# Shaping a nanobody against a MORN repeat protein

The target is a MORN repeat protein from Rhodobacterales.

Target sequence: MMRPLALALCGLAAPLAAQAEQPLTAAEFEARVTGLTLSYENGGRPYGAERYEPGRRVTWSDLDGDCLEGEWFEQAGEICFAYEDGTPLQCWRFYDEGGSLRAVFSEAGGTTLYHTETRDEPLECRGPEVGV

Starting nanobody, numbered sequentially rather than by an antibody scheme: EVQLLESGGGEVQPGGSLRLSCAASGFTFSDSSMSWYRQAPGKQREWVSVISRKGNTYYAESVKGRFTISRDNAKNTLYLQMSSLRAEDTAVYYCAKEKKFFPFDADYWGQGTLVTVKP

Co-folded model of the target and the binder:
């Protein structure tokens, strides 16, 4: 009872609606963010910005422009971040909402962040001087 | 051992002013972003303001232009100057220590100080 023509139909209402409610896979997330710098806010409260580099490397910038290096990986269907300062592992579900990302922290009572700006440029970190 | 001790709450008339203080101990104060939150009766706790380690300030829209957050790192003290107070500002105000790189992820809270703006 196999229907080959159904493979070409992208307009099936139920499958499309279900996909819209699912978090991004690691492959979808990687394609979406790599090479970009994304600013994040919570309800208009600035949170920080993240630079995404090839090889799943990241640089986080806080409210002061101080940077923290790390990497991301997929774990149990979530996107998890490990930073070099010993910050506990952070795991998020990312949802694509028409070209903007929504990130939901996996722990109970966790933060929801909204991506607000996209830049092609790397972060300007205030740590050790570049060009020395 | 982290302690956050708020003070300066009280009753005030609409249009009045109050200055809240938060004495901090048990951590390197200058290494943390510090926040004020508030909780009105029957409401969830809401963010009011944050000041970063280097003094960058941000405010909830409802208090912008009326409240000023500041810090004195030599005294390990956080302040909230509240002006043009309204009845809807009535709440318990909490001092909070944020994680070093991640604001709005407070790991320690004070016991709160009550601000009552008379109707």
């Amino acid at each position: 009872m196999m229907r080959p023509l159904a493979l070409a139909l992208c307009g099936l209402a139920a499958p499309l609606a279900a996909q819209a409610e699912q978090p991004l896979t690691a492959a979808e997330f990687e394609a979406r963010v790599t090479g970009l710098t994304l600013s994040y806010e919570n309800g208009g409260r600035p949170y920080g910005a993240e630079r995404y580099e090839p090889g799943r490397r990241v640089t986080w910038s806080d409210l002061d422009g101080d940077c923290l290096e790390g990497e991301w990986f997929e774990q149990a269907g979530e996107i998890c971040f490990a930073y070099e300062d010993g910050t506990p592992l952070q795991c998020w579900r990312f949802y694509d909402e028409g070209g903007s990302l929504r990130a939901v922290f996996s722990e109970a009572g966790g933060t929801t962040l909204y991506h607000t700006e996209t830049r092609d440029e790397p972060l300007e970190c205030r740590g050790p001087e570049v060009g020395v | 051992e982290v302690q956050l001790l708020e003070s300066g709450g009280g009753e005030v008339q609409p249009g009045g002013s109050l200055r809240l203080s938060c004495a901090a101990s048990g951590f390197t104060f200058s290494d943390s972003s510090m926040s004020w939150y508030r909780q009105a009766p029957g409401k969830q706790r809401e963010w009011v303001s944050v000041i970063s380690r280097k003094g960058n300030t941000y405010y909830a829209e409802s208090v912008k232009g009326r409240f000023t957050i500041s810090r004195d790192n030599a005294k390990n003290t956080l302040y909230l100057q509240m002006s043009s107070l309204r009845a809807e500002d009535t709440a318990v105000y909490y001092c909070a220590k944020e994680k070093k790189f991640f604001p709005f992820d407070a790991d320690y809270w004070g016991q709160g100080t009550l601000v009552t703006v008379k109707p």

All structures and binding outcomes here are computed predictions, not laboratory measurements.

## CDR3 aromatics and their CDR2 neighbours

The first variant changes the binder's Phe101 to Leu. This CDR3 ring rests against target Asp62, Asp66 and Leu68. The substitution is predicted to impair binding. Leucine keeps a backbone hydrogen bond to target Trp60 but loses Asp66, perhaps because it fills less space. The starting design remains the parent, which only a better variant replaces.

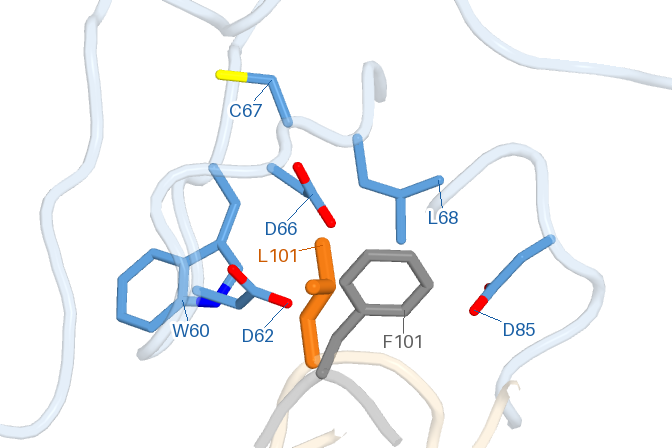
Phe101 to Leu, with the old side chain gray, the new one orange, and target residues including Trp60, Asp62 and Leu68 blue. In every panel, a dashed line is a polar contact in that particular model; the discussion ignores those that don't recur across predictions.

Next come Val50 to Lys and Phe102 to Tyr. Val50 has no steady contact, while Phe102 lies among target Tyr47, Trp60, Leu68, Tyr83 and Thr87. The pair comes out behind in the prediction. The binder cannot be placed reliably, so contacts offer no explanation.

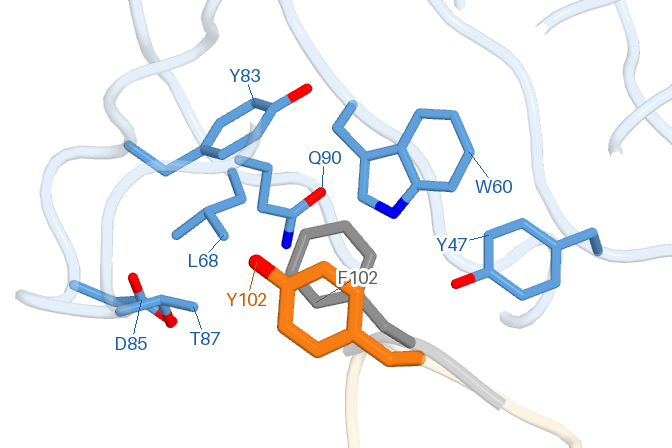
Phe102 to Tyr near target Tyr47, Trp60 and Tyr83.

Val50 to Gln is paired with Phe104 to Trp, replacing a ring that touches target Arg45. Predicted binding is about the same. Gln50 only grazes the target, and Trp104 reaches target Asn42, Pro46, Tyr47 and Leu63 as well as Arg45. More contact need not mean a better design.

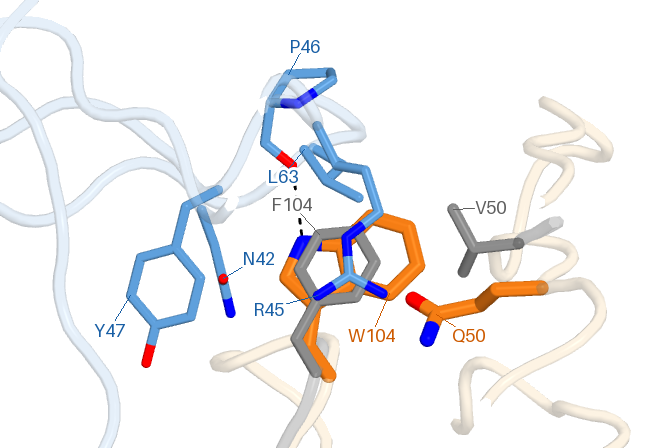
Phe104 to Trp and Val50 to Gln beside target Arg45, Tyr47 and Leu63.

In CDR2, Ser52 to His and Lys54 to Asp replace a hydrogen bond partner of target Asp64 and a salt bridge partner of target Asp66. This is predicted to impair binding. Both bonds disappear, and the target's acidic patch probably repels the new aspartate.

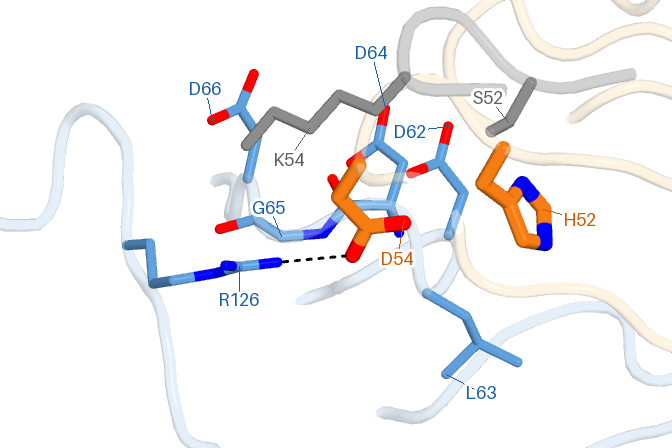
Ser52 to His and Lys54 to Asp near target Leu63, Asp64 and Asp66.

Phe102 to Pro removes the ring lying against target Trp60 and Tyr83. The variant comes out ahead in the prediction and becomes the parent. The binder shifts: Pro102 meets target Gln90 and Trp92, and binder Glu98 gains a salt bridge to target Arg45. Proline's restricted backbone may favor a loop shape suited to this placement.

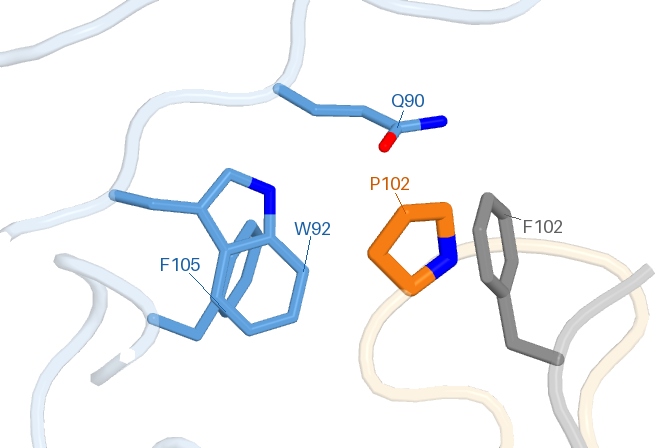
Phe102 to Pro near target Gln90 and Trp92, with the old binder laid onto the new pose.

## Across the target's strands and acidic patch

Tyr58 to His alters a ring touching target Pro46 and Leu63, while Glu98 to Gly removes the partner of target Arg45. The prediction is essentially unchanged. His58 retains only Pro46 and the salt bridge goes, but new CDR3 contacts with target Trp60 and Leu68 may compensate.

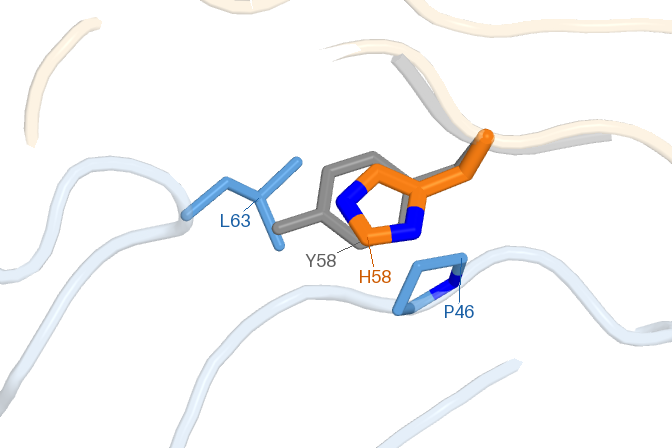
Tyr58 to His beside target Pro46 and Leu63.

Pro102 to Gln changes the residue against target Gln90 and Trp92, and Asp105 to His changes one that skims target Tyr47 and Thr111. Together they are predicted to impair binding severely. No dependable pose emerges; losing proline's rigidity is one possible cause, but neither substitution is isolated.

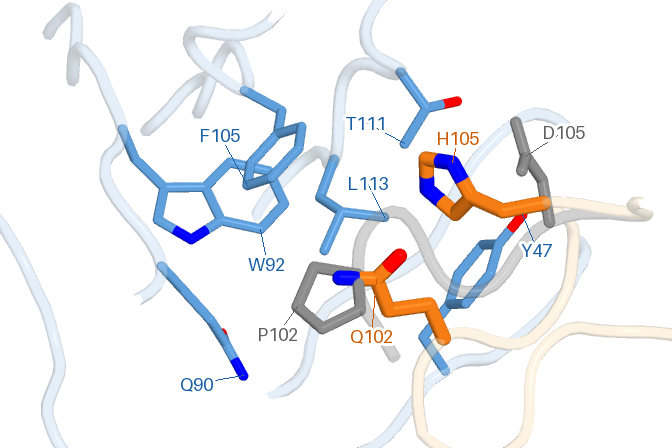
Pro102 to Gln and Asp105 to His, laid onto the parent's pose near target Gln90, Trp92 and Thr111.

Another variant combines Val50 to Trp with Arg53 to Asn. Val50 now brushes target Arg45 and Leu63, while Arg53 forms salt bridges with target Asp62, Asp64 and Asp66. It falls behind in the prediction. Trp50 settles against Leu63, but Asn53 hardly reaches Asp64, so the lost charge pairing is the likelier cause.

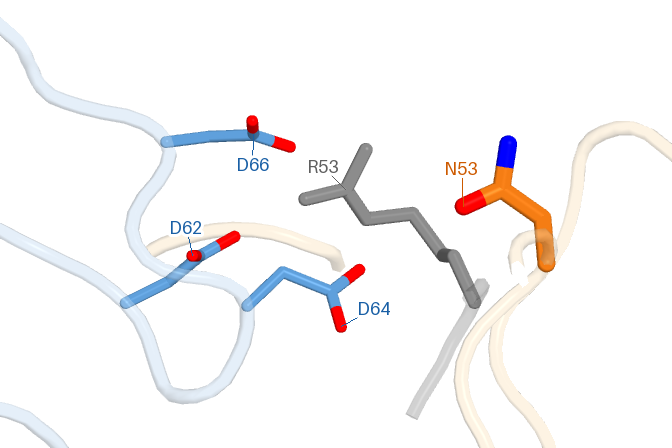
Arg53 to Asn facing target Asp62, Asp64 and Asp66.

Glu98 to Gly returns alongside Pro102 to Phe, replacing the partners of target Arg45 and of target Gln90 and Trp92, respectively. Predicted binding weakens. The pose shifts, and Phe102 returns to target Trp60 and Tyr83. Because Gly98 is tolerated alongside His58, the loss of proline is the stronger suspect.

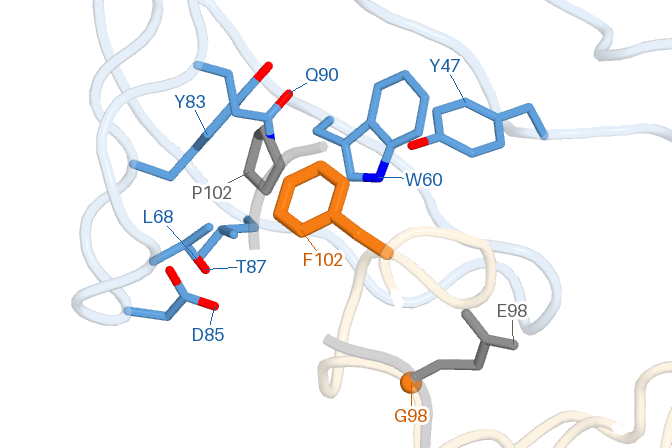
Pro102 to Phe and Glu98 to Gly, with target Trp60 and Tyr83 and the old binder laid onto the new pose.

Ser52 to His, now alone, replaces the hydroxyl bonded to target Asp64. It comes out level with the parent in the prediction. Histidine still leans on Asp64, without the hydrogen bond. This tolerance suggests that Asp54 is the costly half of the earlier pair, although the parent differs.

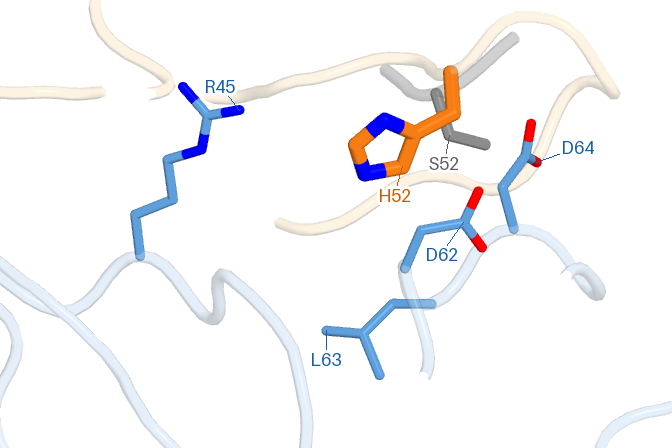
Ser52 to His beside target Leu63 and Asp64.

Arg53 to Trp exchanges the charge facing target Asp62, Asp64 and Asp66 for a neutral ring. The variant lands far behind in the prediction. Tryptophan makes only glancing contact with Asp64. As with asparagine, the salt bridges vanish, suggesting that this site needs a long, positive side chain.

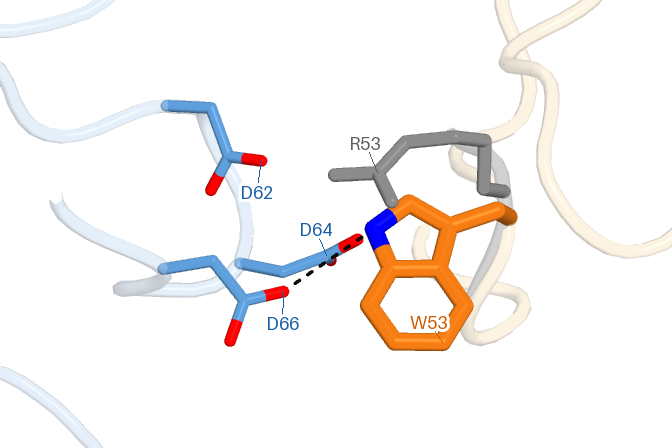
Arg53 to Trp facing target Asp62, Asp64 and Asp66.

Ser52 to Thr modifies a hydrogen bond partner of target Asp64, and Ala106 to Ile changes a CDR3 residue with no steady contact. The pair is predicted to improve binding and becomes the parent. Thr52 keeps the bond and nestles against target Leu63 and Asp64. The pose shifts, with framework Tyr37 bonding to target Arg45 and binder Phe101 meeting target Gln90 and Phe105. Threonine's extra methyl may improve the fit, but Ile106, still without steady contact, could act through loop shape.

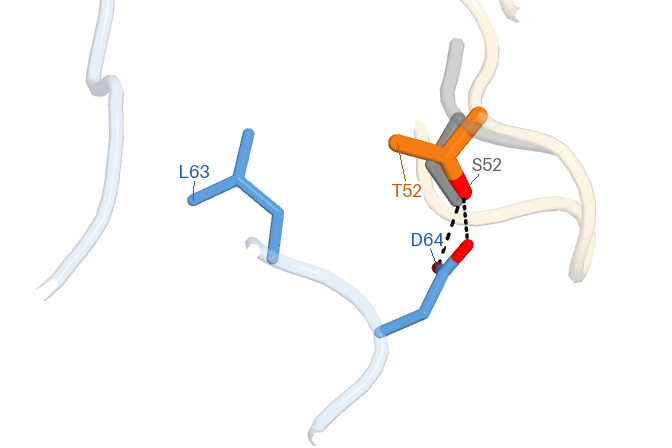
Ser52 to Thr beside target Leu63 and Asp64.

## The surfaces around target Tyr47 and Leu63

Lys99 to Phe changes a residue with no stable target partner; Phe104 to Pro replaces a ring now spanning target Asn42, Arg45, Pro46, Tyr47 and Leu113. The prediction puts this variant behind. Phe99 finds no partner either, and Pro104 keeps only Tyr47 and Leu113, probably covering too little surface.

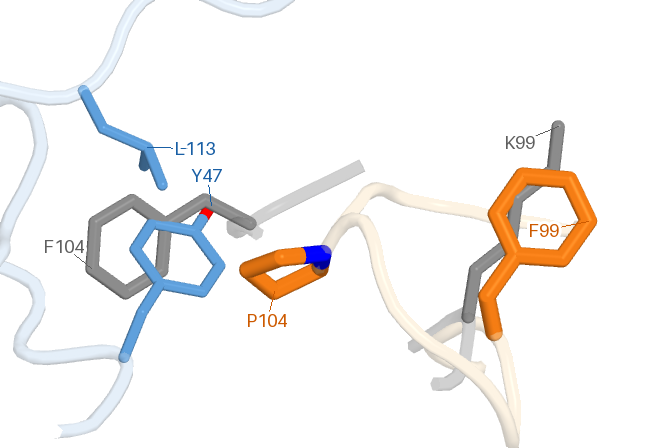
Phe104 to Pro and Lys99 to Phe, with target Tyr47 and Leu113 and the old binder laid onto the new pose.

Thr52 to His and Lys54 to Glu replace two residues bonded to target Asp64, the lysine also pairing with target Asp66. Predicted binding drops sharply. The threonine's hydrogen bond and the salt bridge are lost, and Glu54 puts a negative charge close to Asp64. Repulsion likely contributes.

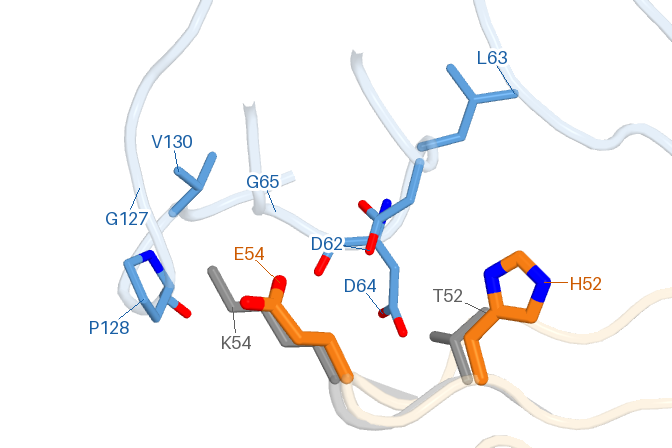
Thr52 to His and Lys54 to Glu near target Asp62, Leu63 and Asp64.

Lys54 to Gln neutralizes a partner of target Asp66, while Tyr58 to Met replaces the ring on target Pro46 and Leu63. The combination is predicted to impair binding. Met58 keeps both contacts, whereas Gln54 touches target Asp64 and Arg126 but loses the salt bridge. The missing charge is a plausible cause.

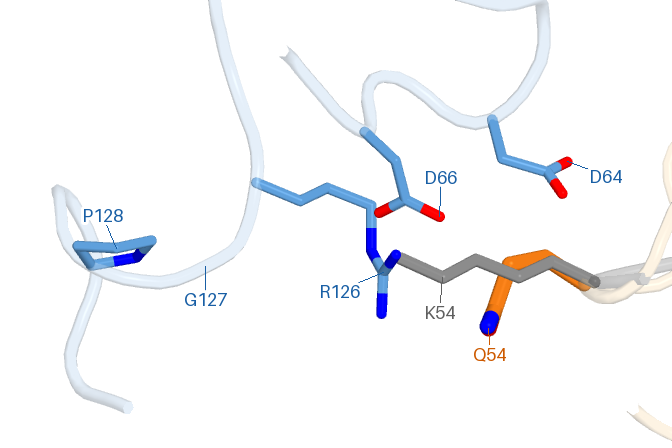
Lys54 to Gln near target Asp64, Asp66 and Arg126.

Pro103 to Tyr comes with Phe104 to Asp. Pro103 sits against target Tyr47, Trp92, Thr111 and Leu113, next to the patch that Phe104 covers. This variant trails the parent in the prediction. In a shifted pose, Tyr103 lies against target Gln90 and Phe105, and Asp104 scarcely touches target Thr111. A small, charged group seems a poor substitute for the broad ring.

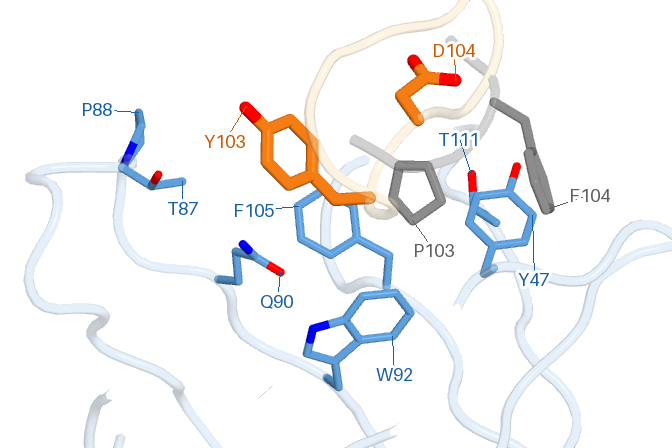
Pro103 to Tyr and Phe104 to Asp near target Gln90, Phe105 and Thr111.

Val50 to Trp and Tyr58 to Glu alter residues that contact target Arg45 and target Pro46 and Leu63, respectively. They are predicted to impair binding greatly. Trp50 adds Leu63, but Glu58 loses it, and binder Phe104 loses Pro46. Crowding at 50 or a charge beside nonpolar surface at 58 could be responsible.

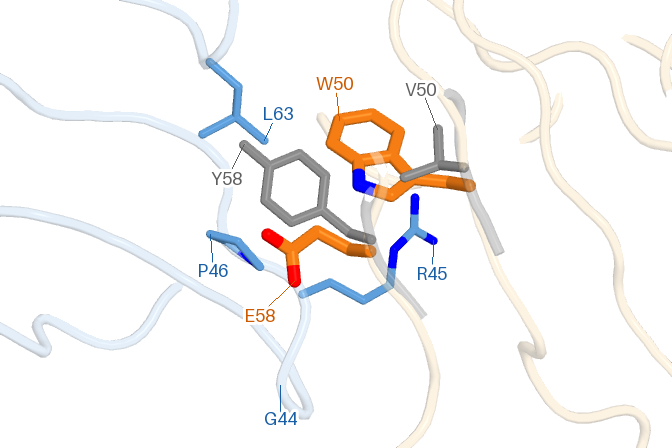
Val50 to Trp and Tyr58 to Glu beside target Arg45, Pro46 and Leu63.

## The whole interface

The best design carries Ser52 to Thr, Phe102 to Pro and Ala106 to Ile, and comes out far ahead of the start in the prediction.

Final sequence: EVQLLESGGGEVQPGGSLRLSCAASGFTFSDSSMSWYRQAPGKQREWVSVITRKGNTYYAESVKGRFTISRDNAKNTLYLQMSSLRAEDTAVYYCAKEKKFPPFDIDYWGQGTLVTVKP

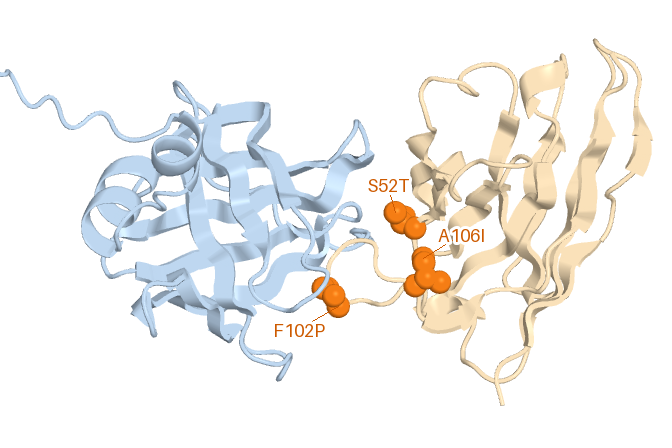
The final complex, with the target pale blue, the binder pale orange and side chains that differ from the start as orange spheres.

The predictions favor positive charge opposite target Asp62, Asp64 and Asp66, supplied by binder Arg53 and Lys54. Beside them, the small polar side chains of binder Thr52 and Asn56 hydrogen-bond to Asp64.

In CDR3 they favor proline at 102, probably for its shape, with Phe101, Pro103 and an aromatic ring at 104 covering the surface around target Tyr47, Trp92, Phe105 and Leu113. Binder Tyr58 covers target Pro46 and Leu63. Binder Tyr37, Trp47, Val50 and Glu98 surround target Arg45, although the Glu98 salt bridge appears dispensable in one setting.

The predictions argue against neutral residues at 53, acidic ones at 54, and restoring phenylalanine at 102. Less certainly, they also disfavor a neutral residue at 54, a small one at 104, tryptophan at 50 and an acid at 58, each seen only in paired substitutions.